Q: Which surface does this nanobody cover on its target, region 4 of Sigma-70 from Ruminococcus?

The target sequence: MDTGIPDTSRSASCDDKIISALINEFLDTLTQNKCDMFVKRYWYGESIEQIAKEMGFTNSKVKTTLHRTREGLRKFLEKKGVSP

The starting nanobody: QVQLQESGGGLVQAGGSLRLSCAASGTLRSVYDRGWYRQAPGKERELVASIARFGTTNYADSVKGRFTISRDNAKNTVYLQMNSLKPEDTAVYYCAVRKLDFGGSGSEPDYWGQGTQVTVSS

Predicted complex (target, then binder):
Amino acid sequence: MDTGIPDTSRSASCDDKIISALINEFLDTLTQNKCDMFVKRYWYGESIEQIAKEMGFTNSKVKTTLHRTREGLRKFLEKKGVSP
Amino acid sequence: QVQLQESGGGLVQAGGSLRLSCAASGTLRSVYDRGWYRQAPGKERELVASIARFGTTNYADSVKGRFTISRDNAKNTVYLQMNSLKPEDTAVYYCAVRKLDFGGSGSEPDYWGQGTQVTVSS
Repeated sequence: MDTGIPDTSRSASCDDKIISALINEFLDTLTQNKCDMFVKRYWYGESIEQIAKEMGFTNSKVKTTLHRTREGLRKFLEKKGVSP
Repeated sequence: QVQLQESGGGLVQAGGSLRLSCAASGTLRSVYDRGWYRQAPGKERELVASIARFGTTNYADSVKGRFTISRDNAKNTVYLQMNSLKPEDTAVYYCAVRKLDFGGSGSEPDYWGQGTQVTVSS
């Protein structure tokens, strides 16, 4: 799964709220397409194929973009003092 | 940071219509949904209608079939078309934004407008 995104299945603790706010801060730095792709994948749980069809990209483009975006998030969180 | 400004409220007779607008400024990249809430005097604030990031709408039972939420992404604006208005629809209407919550689903909006009065005379 995604190593840079916390589990959202339960009620939030203080640390979970901080991490969620940081993820939202990171999302605010993305282009609209990258942000929508990330939200579809990790918030709504859509498959790579579904995202590609909905947004008009190839499966390869979606995979590559999501990979790069996850790495960007990991680096962003590390700079803010959050370890994986 | 998001700032919200409502407009379109006023006085209308029962059976009439109003259209509310909510313009947003600021970055909306992390928004989960936008919606309308209302509060009548002495009552708790209640959800009226919402529209999620990718278009899914939700309505309170009391307004279903009479109210329609819509949006214009180019103008960063959400609308509430209110038809067949009743005196019980009288309230201050607030637009609101909920942000994505990756740590757990919060229920309370993160940003509120100042509110616009809707008064429906019998």

A: It covers a mostly helical patch, where the target's Ile23, Leu27, Phe38, Val39, Trp43 and Tyr44 offer nonpolar surface alongside the polar Ser20, Asn24, Asp28 and Asp36. All three CDR loops take part. Numbering is sequential along each chain, with no antibody scheme. The structures and binding effects are computed, and only experiments could confirm them.

Q: What happens with F102W and G103R in CDR3?

A: This variant comes out ahead in the prediction and becomes the current lead. Trp102 keeps phenylalanine's contacts with the target's Ile23, Leu27, Phe38 and Trp43, reaches Ile5 and Tyr42, and adds a hydrogen bond to Asn24. Arg103 rests against target Asp16, which glycine only grazes. The larger ring plausibly fills the site better, though the mutations are not separated here.

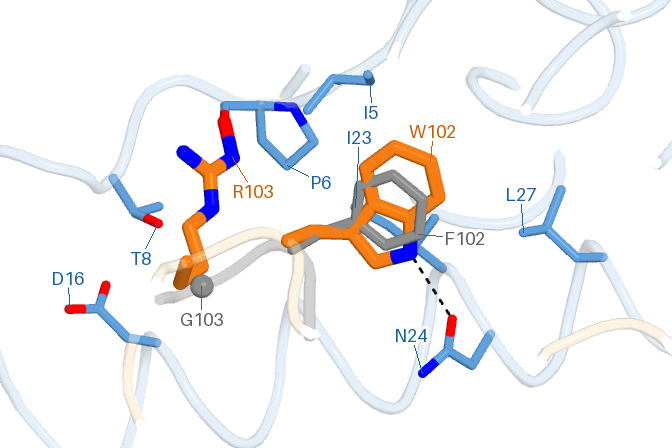
F102W and G103R near Asp16, Ile23, Asn24 and Leu27, with old side chains gray, new ones orange and target residues blue. Each close-up shows one of several predicted models, with close polar atoms joined by dashes; some don't hold up in repeat predictions, and the text doesn't count them.

Q: How about S30E in CDR1 with R103L?

A: Predicted affinity is lower. Ser30 hydrogen-bonds to target Asp28, whereas glutamate loses those bonds and brings like charges together, a likely cost. Leu103 touches target Asp16 and Ile19, and its share of the outcome is unclear.

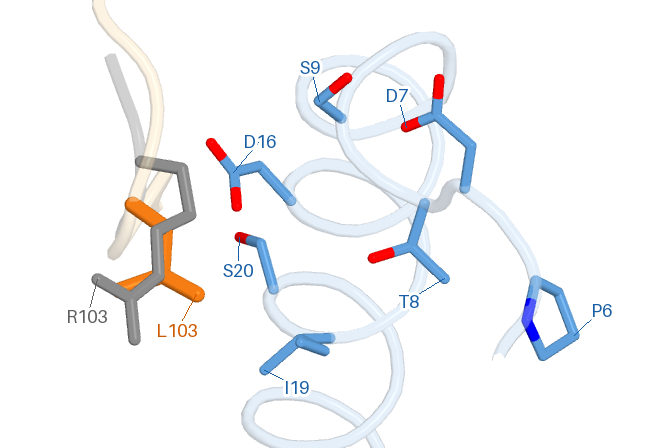
R103L near target Asp16, Ile19 and Ser20.

Q: And D110A, in CDR3?

A: It ranks far worse in the prediction. Neither residue touches the target steadily, yet binder Trp102 loses the target's Asn24, Leu27 and Phe38. Asp110 may support the loop's shape, but its contacts give no direct explanation.

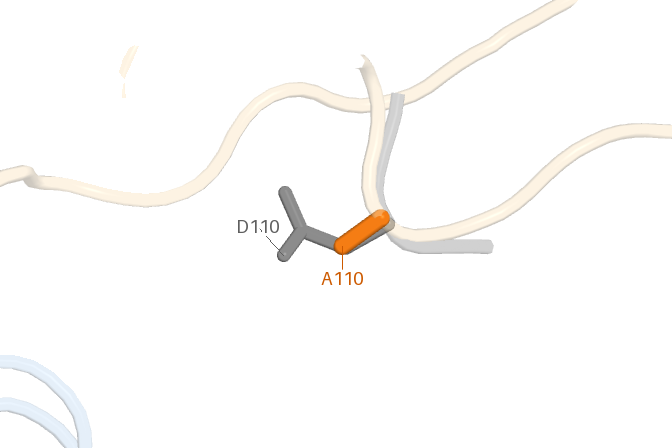
D110A, with no target residue close enough to draw.

Q: What does T27P do in CDR1?

A: Predicted affinity is about unchanged, so the current lead keeps threonine. Both residues lie against target Asp28, and nearby contacts are reshuffled, apparently without net benefit.

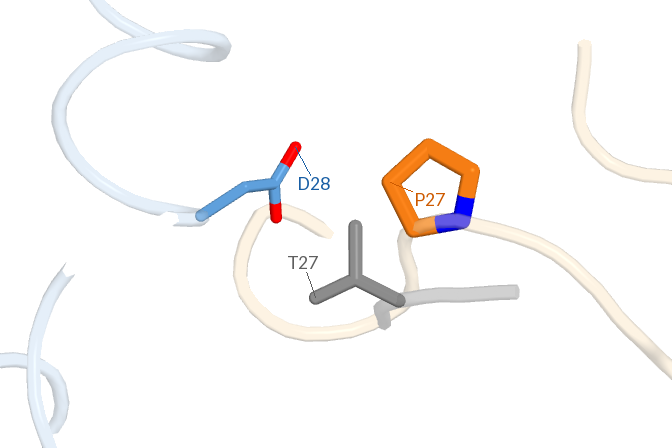
T27P beside target Asp28.

Q: What about S30L with L100R in CDR3?

A: The pair is expected to hurt badly. No reliable binding arrangement emerges, so new contacts cannot be described. Leucine lacks Ser30's hydroxyl for target Asp28, and arginine puts a charge where Leu100 meets target Val39 and Trp43. Either could be responsible.

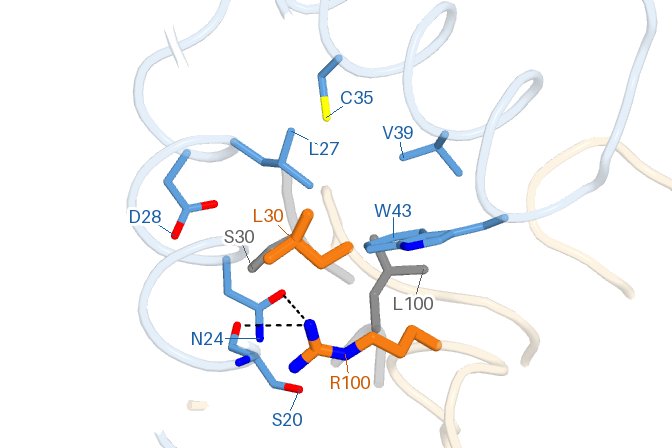
S30L and L100R with target Asn24, Asp28, Val39 and Trp43.

Q: How does W102I fare?

A: It comes out behind in the prediction. Isoleucine keeps the backbone hydrogen bond to target Ser20 and touches Asp16 and Ile19, but gives up tryptophan's Asn24 bond and its contacts with Ile23, Leu27, Phe38, Tyr42 and Trp43. Being hydrophobic seems insufficient without the ring's reach.

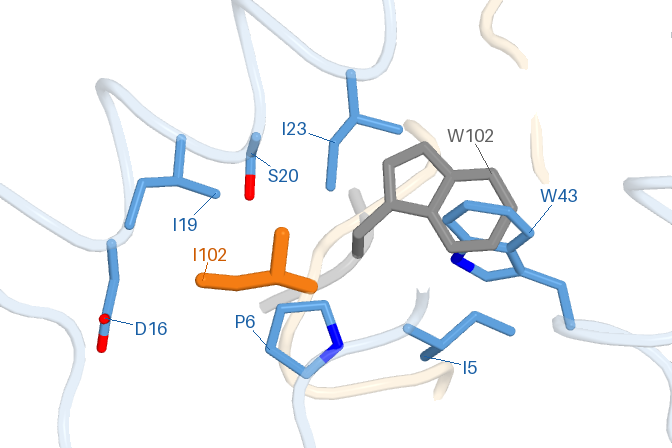
W102I near target Asp16, Ile19, Ser20 and Trp43.

Q: And Y32P in CDR1?

A: Predicted affinity is much lower. Tyr32 lies against target Trp43, while proline only brushes Tyr44, and binder Trp102 loses the target's Asn24, Leu27 and Phe38. Proline's constrained backbone may distort the loop and shift the binder.

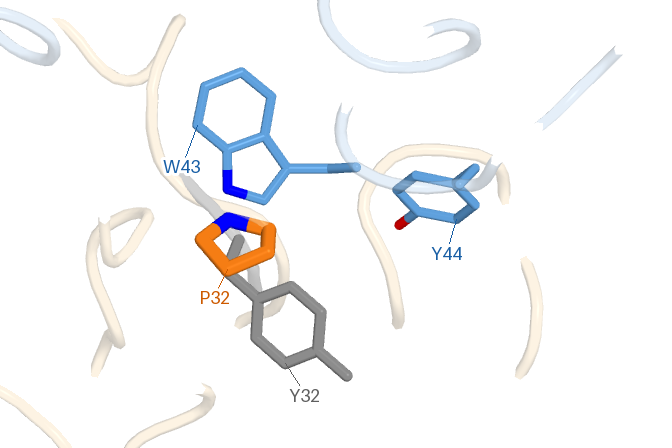
Y32P beside target Trp43 and Tyr44.

Q: What follows from S30R with D101Y in CDR3?

A: The variant falls far behind in the prediction. Arg30 replaces serine's hydrogen bonds with a salt bridge to target Asp28, and Tyr101 makes a backbone hydrogen bond to target Trp43, which aspartate hardly meets. However, binder Arg29 loses its hold on target Asp28 and Leu30. A new salt bridge may not repay disturbing its neighbours.

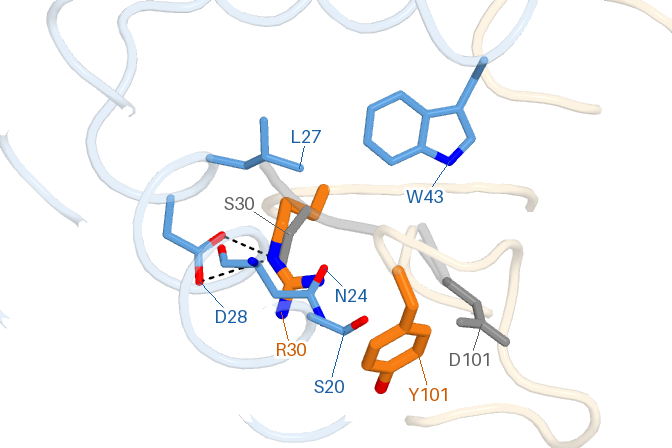
S30R and D101Y near target Asn24, Asp28 and Trp43.

Q: How do S30Y and W102T do together?

A: They rank much worse in the prediction. Tyr30 still hydrogen-bonds to target Asp28 and adds a bond to Asn24's backbone, but Thr102 retains only a contact with target Ser20. Vacating tryptophan's hydrophobic site is a likely cost, although Tyr30 could contribute.

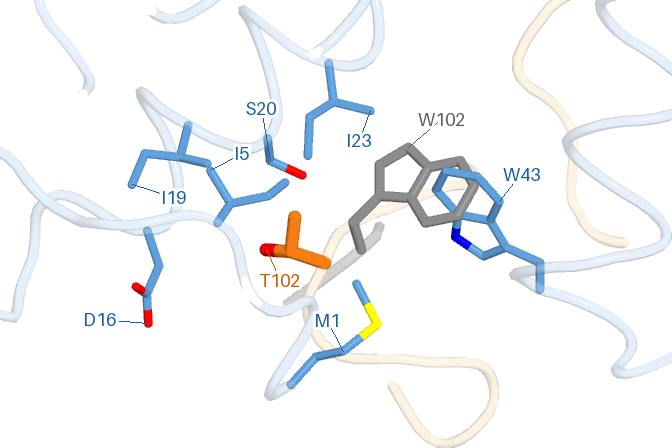
W102T near target Ser20, Ile23 and Trp43.

Q: What about L100V with W102L?

A: These are expected to hurt considerably. Val100 still touches target Val39 and Trp43 but loses the backbone hydrogen bond to Asn24. Leu102 reaches target Ile19 and Ile23 and misses the aromatic residues that tryptophan meets. The smaller pair probably underfills this surface.

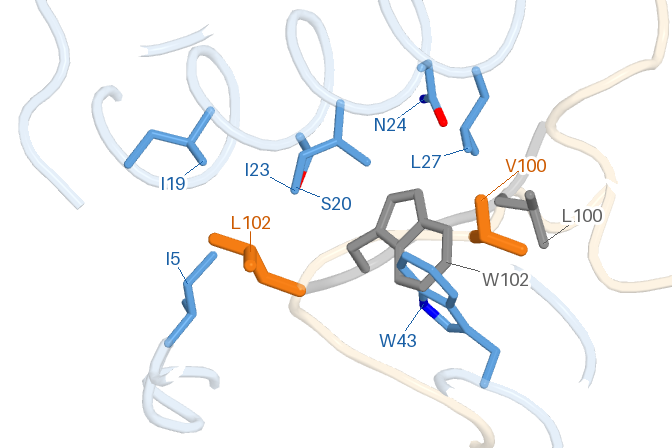
W102L and L100V near target Ile19, Ile23, Asn24 and Trp43.

Q: And F54K in CDR2?

A: Predicted affinity drops sharply. Phe54 spreads across the target's Asp36, Val39, Lys40 and Tyr44, whereas lysine ends up at Gln32 instead. A flexible, charged chain seems a poor substitute for the flat ring, especially beside the target's positive Lys40.

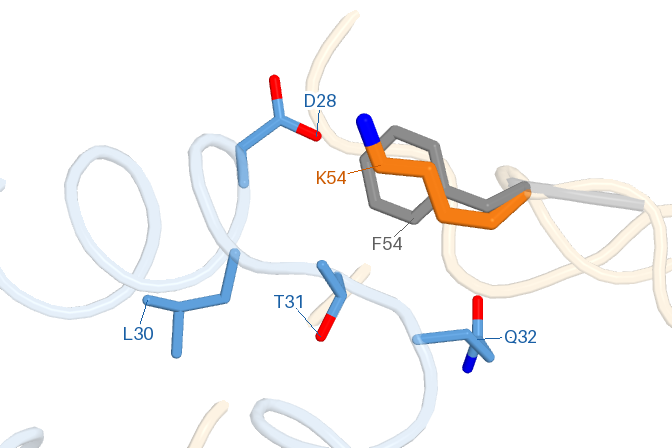
F54K near target Thr31 and Gln32, with the old binder laid onto the new pose.

Q: What does R53S do in the same loop?

A: It comes out far behind in the prediction. Arg53 forms a salt bridge with target Asp36 and touches Val39, while the short, neutral serine merely skims Tyr44. Binder Trp102 also loses contacts, suggesting that arginine helps position the whole interface.

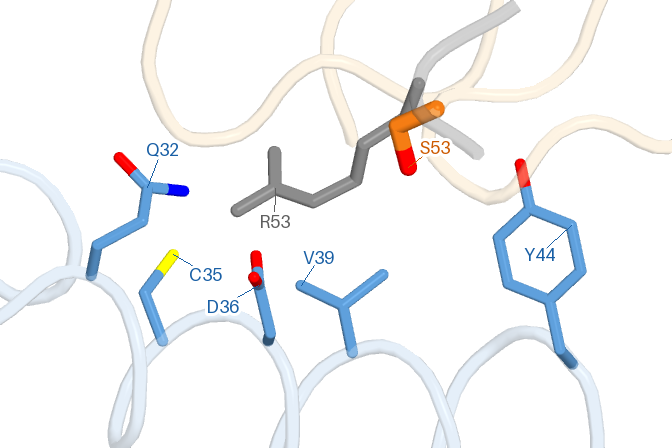
R53S near target Asp36, Val39 and Tyr44.

Q: How about Y32K with L100Y?

A: Predicted affinity is higher, and both mutations enter the current lead. Tyr100 keeps leucine's contacts with target Asn24, Val39 and Trp43, adds Leu27, and both touches and hydrogen-bonds to Tyr44. Lys32 gives up the old tyrosine's Trp43 contact and only grazes Tyr44. Tyr100's ring and hydroxyl offer the more obvious explanation, but neither mutation is tested alone.

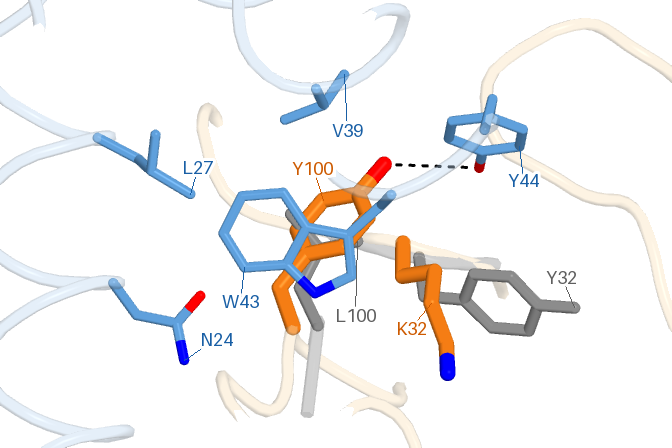
L100Y and Y32K near target Val39, Trp43 and Tyr44.

Q: What happens with R53N and Y100M?

A: The prediction ranks this variant worse. Asn53 trades the salt bridge with target Asp36 for a hydrogen bond to Tyr44. Met100 still covers target Val39 and Trp43 but loses Leu27 and Tyr44. Both the missing charge and the missing ring may matter.

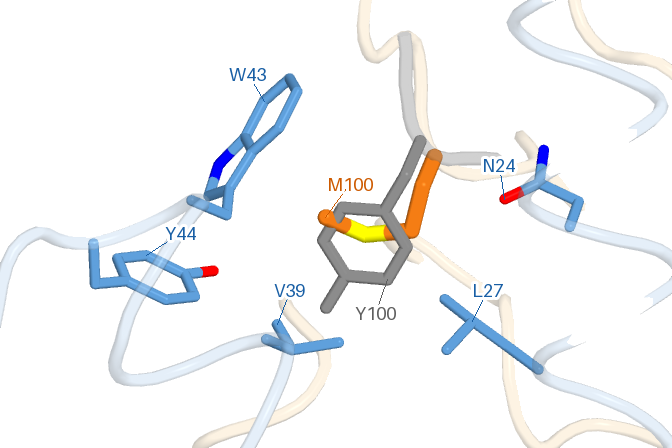
Y100M near target Leu27, Val39, Trp43 and Tyr44.

Q: And S30T with D101Y?

A: Predicted affinity is far lower. Thr30 keeps a side-chain hydrogen bond to target Asp28 but loses the backbone one, and binder Lys99 loses the salt bridge it makes there in the current lead. Tyr101 keeps aspartate's backbone bond to target Trp43 and adds contact with Ser20. These modest shifts do not clearly explain so large a drop.

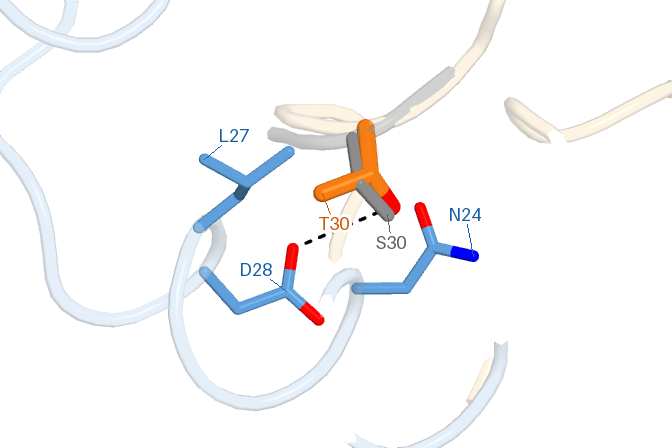
S30T beside target Asn24, Leu27 and Asp28.

Q: What about S30K with Y100K?

A: They are expected to hurt greatly, and the complex cannot be modelled with confidence. The pair removes Ser30's hydroxyl from beside target Asp28 and Tyr100's ring from Val39, Trp43 and Tyr44. Charge on that nonpolar surface may be costly, though the effects cannot be separated.

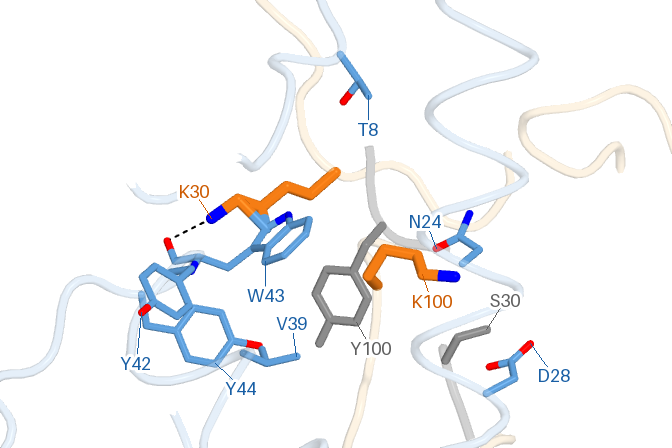
Y100K and S30K with target Asp28, Val39, Trp43 and Tyr44.

Q: How does R103G fare?

A: It is expected to help, and the current lead takes back the original glycine. Arginine's salt bridge with target Asp16 disappears, and Gly103 scarcely reaches target Thr8 and Ser20. Elsewhere, binder Trp102 regains its bond to target Asn24, Arg53 regains target Val39, and Lys32 meets target Trp43. Glycine's flexibility may let the loop settle, outweighing the lost bridge.

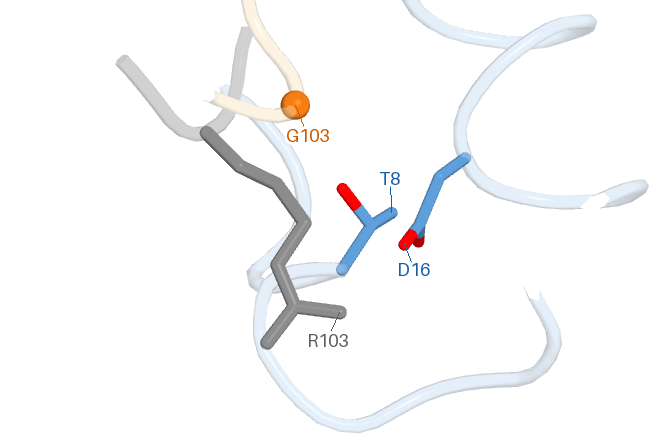
R103G near target Thr8 and Asp16.

Q: And T27D with Y100S?

A: This variant ranks far worse in the prediction, with no dependable placement on the target. Asp27 would put negative charge near target Asp28, where threonine sits, and serine is too short to replace Tyr100's ring over target Val39, Trp43 and Tyr44. Both are plausible causes.

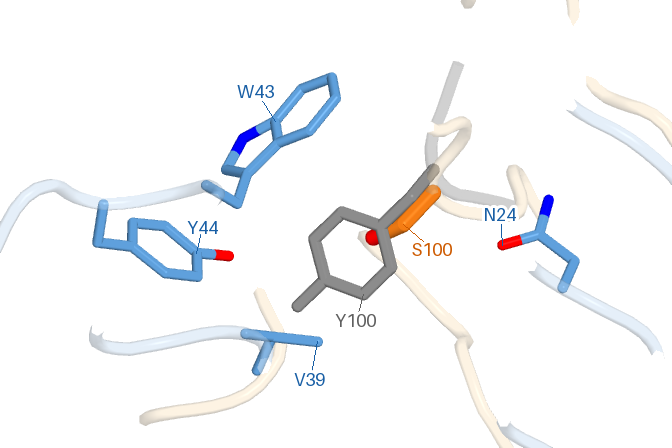
Y100S near target Val39, Trp43 and Tyr44, with the variant laid onto the earlier design's pose.

Q: Which design is best overall?

A: The one carrying Y32K, L100Y and F102W. Its predicted affinity is much higher than the starting nanobody's, and its interface is modelled with confidence.

Its sequence: QVQLQESGGGLVQAGGSLRLSCAASGTLRSVKDRGWYRQAPGKERELVASIARFGTTNYADSVKGRFTISRDNAKNTVYLQMNSLKPEDTAVYYCAVRKYDWGGSGSEPDYWGQGTQVTVSS

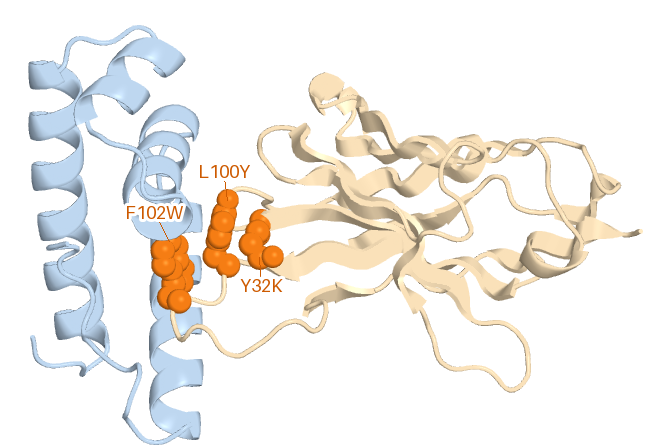
The final complex, with the target pale blue, the binder pale orange and side chains that differ from the start as orange spheres.

Q: What does this target want from a binder?

A: The predictions favor aromatic rings on its nonpolar surface. Binder Trp102 covers the target's Ile23, Leu27, Phe38, Tyr42 and Trp43 and hydrogen-bonds to Asn24. Binder Tyr100 spans target Val39, Trp43 and Tyr44, and binder Phe54 covers target Val39, Lys40 and Tyr44.

Around these, they favor polar partners for the target's acids: binder Arg53 for Asp36, and binder Arg29, Lys99 and the small Ser30 for Asp28. Every replacement of Ser30 comes out behind, though always alongside another mutation. Binder Gly103 and Asp110 appear to matter through loop shape, with little or no direct contact.

The predictions argue against smaller side chains at binder position 102, losing Phe54, Arg53 or Asp110, and proline at 32. Less certainly, since the evidence comes from paired mutations, they discourage tyrosine at 101, small or positively charged residues at 100, and negative charge facing the target's Asp28.